Substitutions in a minibinder against a YmaF family protein

The starting design is a helical minibinder of 67 residues that lays its second and third helices across strands and neighbouring loops of its target, a YmaF family protein from Bacillota. All structures and binding outcomes here are computed predictions, not measurements.

Target sequence: MQKKRLAGKKRTGSSRQRHVHEFQGSTRLAEEGADRHNHRFAGVTGQAIRSGNSHVHEINLENTDFLDHFHNLKKIRTGPAIPVGNGKHVHFVTGRTTLNDGHTHQFRFATLIESPLT

Starting binder: MTRTELIERYEELLDRARRNAGKESGPGIAEFSRQMLEMLREMEDDDDPGAFANAEKNLIMAESLLQ

Computed backbone of the complex, before any changes:
Amino acid sequence: MQKKRLAGKKRTGSSRQRHVHEFQGSTRLAEEGADRHNHRFAGVTGQAIRSGNSHVHEINLENTDFLDHFHNLKKIRTGPAIPVGNGKHVHFVTGRTTLNDGHTHQFRFATLIESPLT
Amino acid sequence: MTRTELIERYEELLDRARRNAGKESGPGIAEFSRQMLEMLREMEDDDDPGAFANAEKNLIMAESLLQ
């Protein structure tokens, strides 16, 4: 049963393994003048999703920080795993928030390693 | 850390990772550092210090793993 062996080989690796990454970051600045601002955010990714010879994660975040408005990160896909040694890896994430208060923000950040508590 | 300090540290890390391309962690940390530098260079110096927390946490991790 070659199909089972294929799933097994990547399942024993990182792509089928159930893991998540913590992340934190800020959006890029948006708006002009006195309205120029960004937002802070933090959260955890979804589970690994197989992608070619690697994997990605999906991010759904209900809200950024805010004073009078906030944005979501909705169905954001990470880039592929970047191995950083000792069996650990990270992902870069690029995207745009939801539209709120008449604008969006761009963002770019890296996740933390998949060892979430250290 | 400030944006300028982080850029300096990631430039050093990138150079070190490239000199260590034969190690398991070298190529990945080089690519990671390159992307972090691209991100930091796009940011503003006056961003609040918390905006750089991602870069600082990951710097410490990557330096430790490149050993």

Binder residues I29, F32, M36, M61 and L65 cover a hydrophobic patch that includes target V84, V90 and F92. Binder E38, E42 and E44 form salt bridges with target R108, R28 and R36, respectively, while binder N54 and N58 hydrogen-bond to the target backbone. This design is the first running best.

Carrying F32L, the binder is predicted to bind better than the starting design. In helix 2, the phenylalanine rests on target V90 and F92, whereas leucine keeps only V90. Binder E24 gains contacts with the target loop from G85 to G87, while binder E42 and N58 lose their links to target R28 and T111. The smaller side chain may let the helix settle more comfortably. F32L is carried forward.

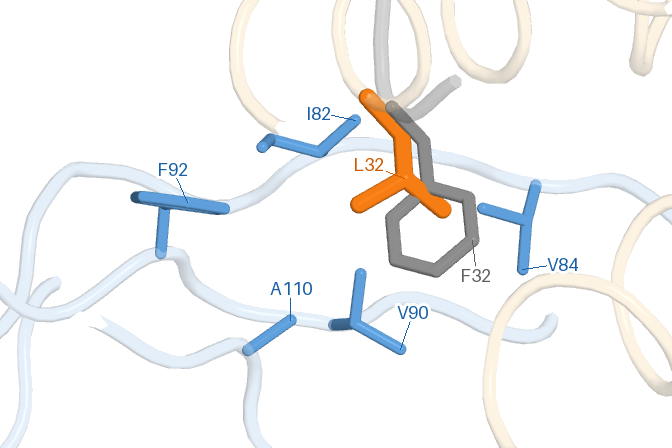
F32L among target I82, V84, V90, F92 and A110, with the old side chain in gray, the new one in orange and target residues in blue. These views use one predicted model apiece and draw its polar contacts as dashes; the text counts only contacts that most of the models share.

Relative to the running best, E24T makes the predicted interaction neither stronger nor weaker. The glutamate, in a binder loop, lies against target G85 and hydrogen-bonds to the backbone of N86 and G87. Threonine makes no lasting contact, which suggests those bonds add little. The substitution is not kept.

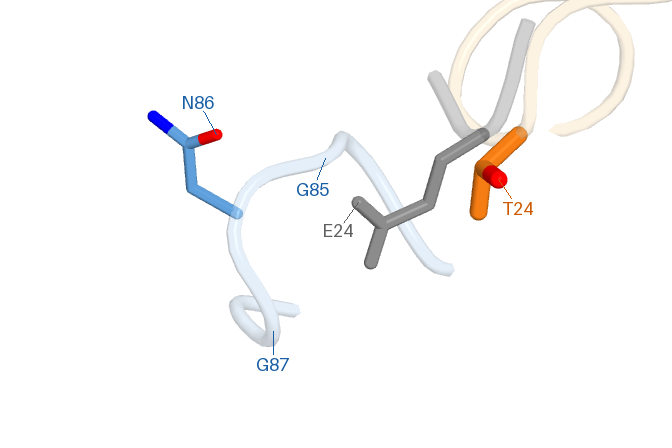
E24T beside target G85, N86 and G87.

The E31F mutant is expected to bind as tightly as the running best. Either side chain leans from helix 2 onto target I82, so a more hydrophobic partner for that residue brings no evident benefit. The binder keeps E31.

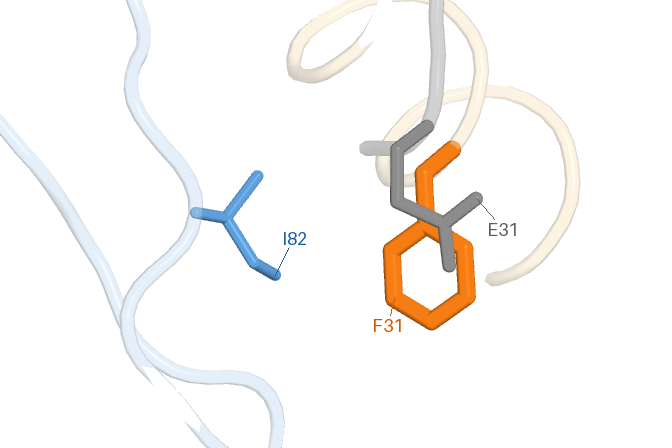
E31F beside target I82.

For the modelled complex, K57E is an affinity-neutral change. This helix 3 position exchanges packing against target L112 for a hydrogen bond to target Q24, perhaps an even trade. The lysine stays.

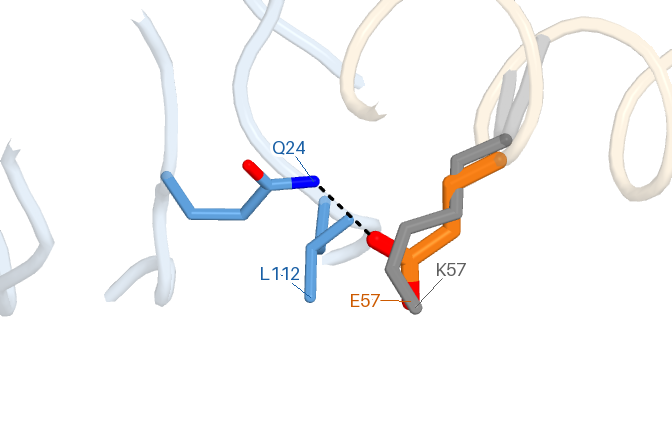
K57E with target Q24 and L112.

Under G50E, computed affinity holds steady. The helix 3 glycine only grazes target S26. Glutamate reaches target R40 but, despite the opposite charges, lies against it without forming a salt bridge. The mutant is set aside.

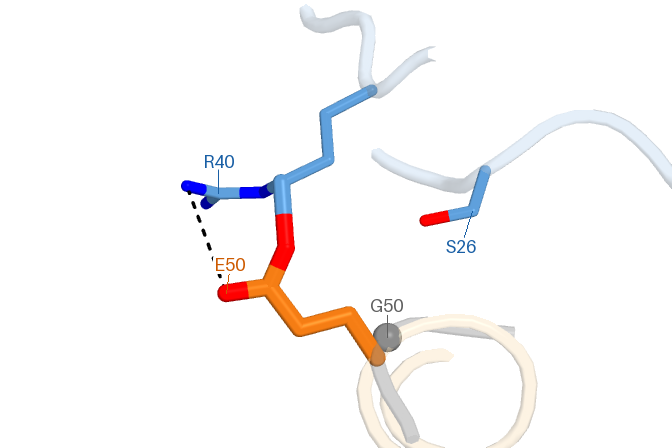
G50E with target S26 and R40.

For E24P, the prediction is no change in affinity. Like threonine, proline gives up the contacts with target G85, N86 and G87, further evidence that they are dispensable. The binder retains E24.

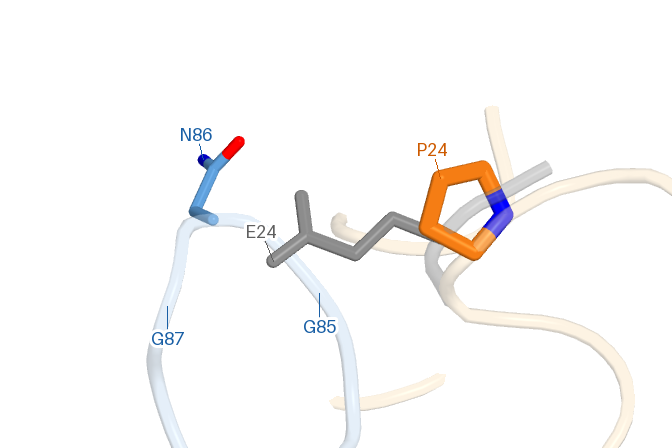
E24P beside target G85, N86 and G87.

With E44L, the binder is greatly impaired in predicted binding. In the running best, this loop glutamate only brushes target R28 and R36. Leucine finds no stable partner, the binder shifts on the target, and binder E24 loses its contacts. Negative charge near the arginines may help position the binder even without a close pairing. The glutamate stays.

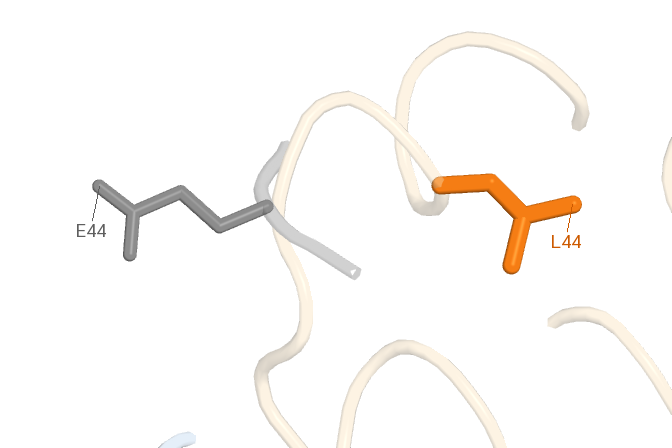
E44L, with the old binder laid onto the new pose and no target residue near enough to draw.

Compared with the running best, G28N makes the modelled interaction much weaker. The helix 2 glycine sits lightly against target I82 and P83, and asparagine adds packing on P83 while binder E24 comes off the target loop. There may be too little room here for a side chain. The substitution is dropped.

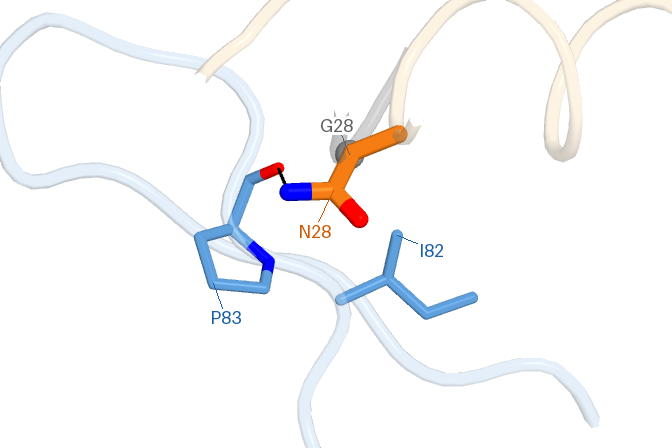
G28N beside target I82 and P83.

The M39E mutant is predicted to bind less tightly than the running best. Methionine, in helix 2, lies against target F92 and R108. Glutamate keeps R108 and gains a salt bridge to target R28, but leaves F92, and binder E42 loses its salt bridge to R108. The new charge pairing apparently cannot repay these losses, and methionine remains.

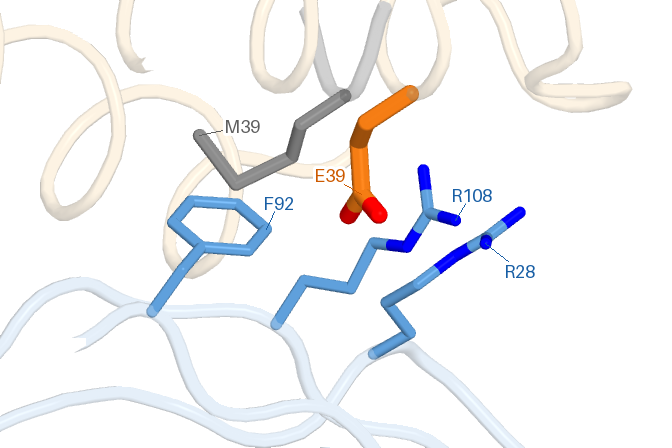
M39E with target R28, F92 and R108.

In the computed complex, G28D is a strongly affinity-reducing change. Aspartate presses on target P83 and V84, and binder E24 detaches as it does with asparagine. Since neutral and charged side chains fare alike, bulk is a likelier cause than charge. Glycine is retained.

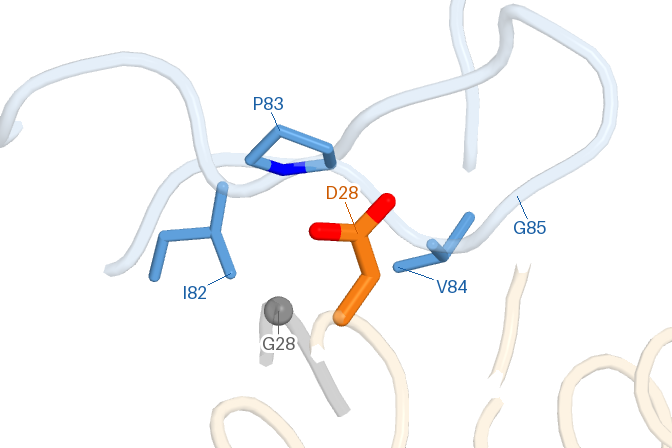
G28D beside target I82, P83, V84 and G85.

Under L32Y, predicted affinity goes down sharply. Tyrosine adds target F92 and A110 to the leucine's contact with target V90, while binder E24 loses its hold. Both aromatic residues do worse than leucine here, suggesting that a ring props the helix away from its best fit despite touching more of the target. Leucine stays.

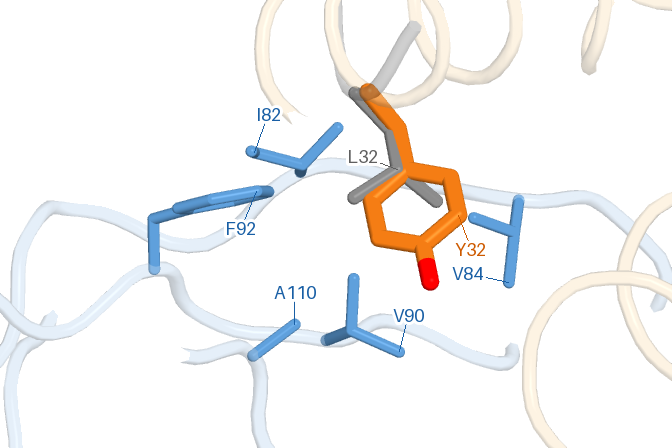
L32Y among target I82, V84, V90, F92 and A110.

For M36R, the expected outcome is a large loss of affinity. The helix 2 methionine rests on target F92, whereas arginine only skims target F92, R108, F109 and A110. A positive charge probably suits neither the hydrophobic surface nor the nearby R108. Binder E24 detaches again, though its own neutral substitutions suggest this is a symptom of poor fit more than a cause. The mutant is discarded.

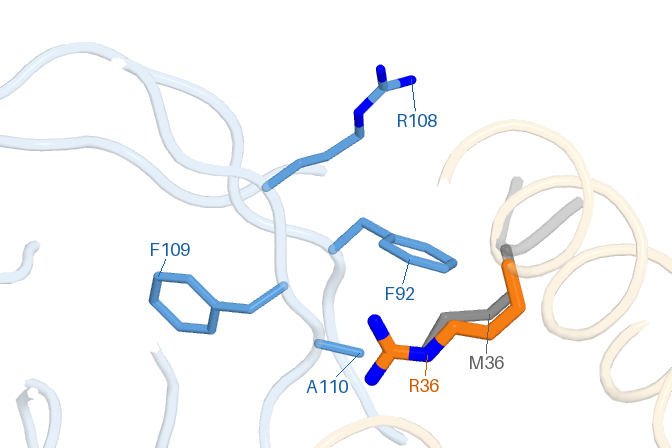
M36R with target F92, R108, F109 and A110.

Carrying G50Y, the binder improves on the running best in predicted binding. Where glycine hardly reaches target S26, tyrosine lies against target R40, and the salt bridge to target R28 passes from binder D47 to E42. Glutamate also reaches R40 without benefit, so the gain may come from the aromatic ring, which can pair favorably with arginine's flat, charged end. G50Y joins F32L in the running best.

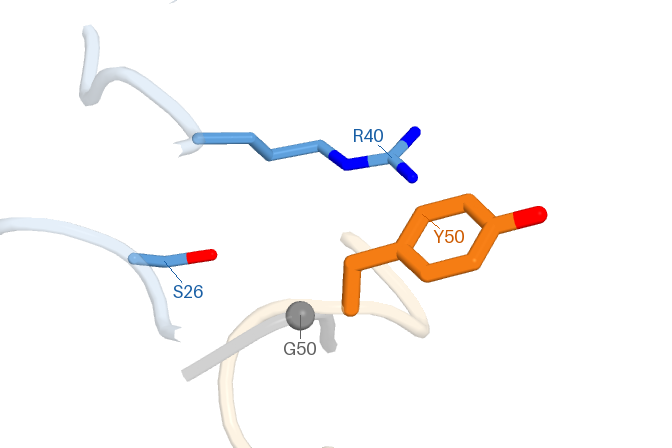
G50Y with target S26 and R40.

Relative to that design, D48E leaves the computed interaction about as strong as before. Both acids make only glancing contact from the binder loop to target N38, so the extra length seems to offer little. Aspartate stays.

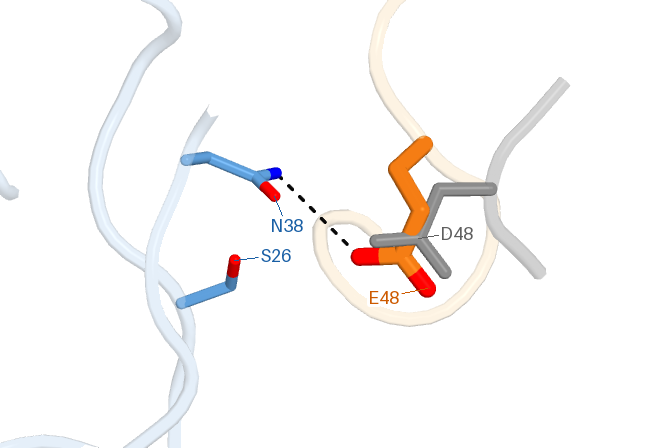
D48E with target S26 and N38.

The Q35E mutant is modelled as binding about as tightly as the running best. This helix 2 position stays against target F92 and gains a salt bridge to target R108. That arginine already has acidic partners on the binder, which may be why another adds little. The substitution is not kept.

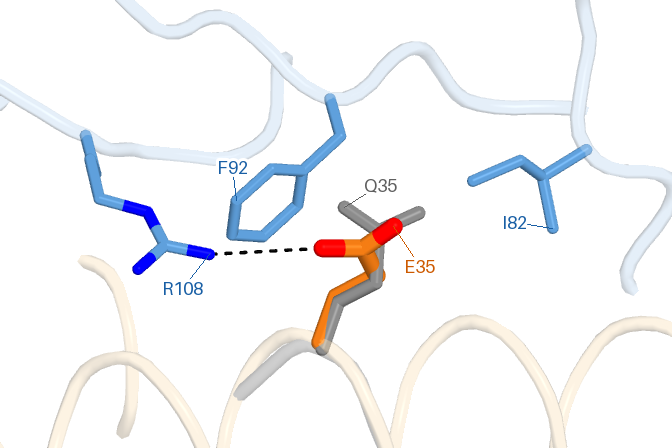
Q35E with target I82, F92 and R108.

For the binder in complex, N54D is predicted to enhance affinity. The helix 3 asparagine hydrogen-bonds to the backbone of target Q24 and A110 and touches target F109. Aspartate instead hydrogen-bonds to Q24 and forms a salt bridge with target R40, the partner of binder Y50. Binder D46 also gains a salt bridge to target R36. Better charge pairing plausibly outweighs the contacts given up, and N54D is carried forward.

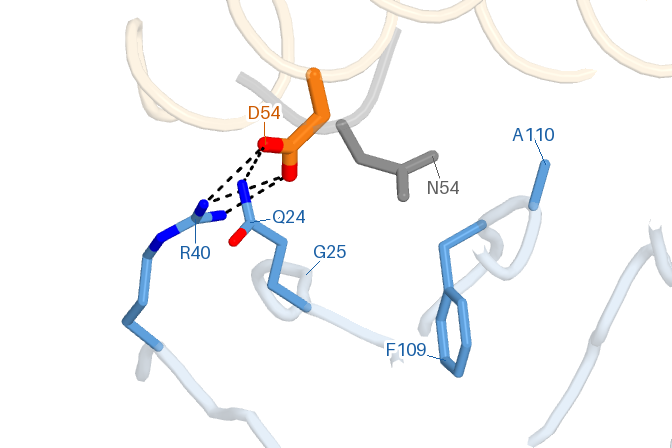
N54D with target Q24, G25, R40, F109 and A110.

Under D46E, modelled affinity goes down. The loop aspartate pairs with target R36, but glutamate holds no steady contact, and binder D47 stops resting on target R28. With the charge unchanged, side-chain length and geometry are the likely cause. Aspartate is retained.

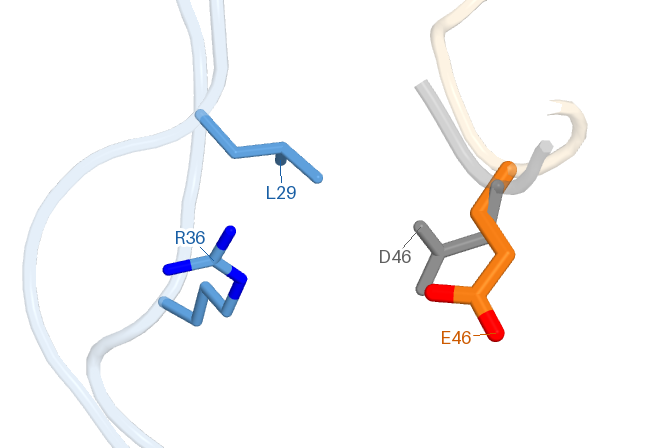
D46E with target L29 and R36.

The best design overall is F32L/G50Y/N54D, which is predicted to bind far better than the start and has a confidently modelled interface.

Final binder: MTRTELIERYEELLDRARRNAGKESGPGIAELSRQMLEMLREMEDDDDPYAFADAEKNLIMAESLLQ

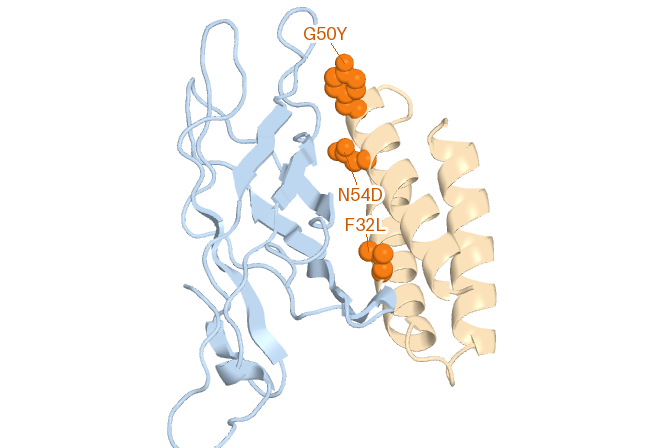
The whole final complex, with the target in pale blue, the binder in pale orange and the side chains that differ from the start as orange spheres.

The predictions favor a binder that fits closely over the target's hydrophobic patch and meets the surrounding arginines with well-placed acids. On helix 2, this means glycine at 28, leucine at 32, and methionines at 36 and 39 against target F92. Binder I29, M61 and L65 cover target V84, though they are untested. On the polar side, the predictions favor tyrosine at 50 and aspartate at 54 against target R40, a short acid at 46 for target R36, and glutamate kept at 44.

Binder positions 24, 31, 35, 48 and 57 accept the substitutions tried with no predicted gain or loss, even where a hydrogen bond or salt bridge is added. The changes to avoid in the binder are added bulk at 28, an aromatic ring at 32, arginine at 36, glutamate at 39, a hydrophobic replacement at 44 and a longer acid at 46.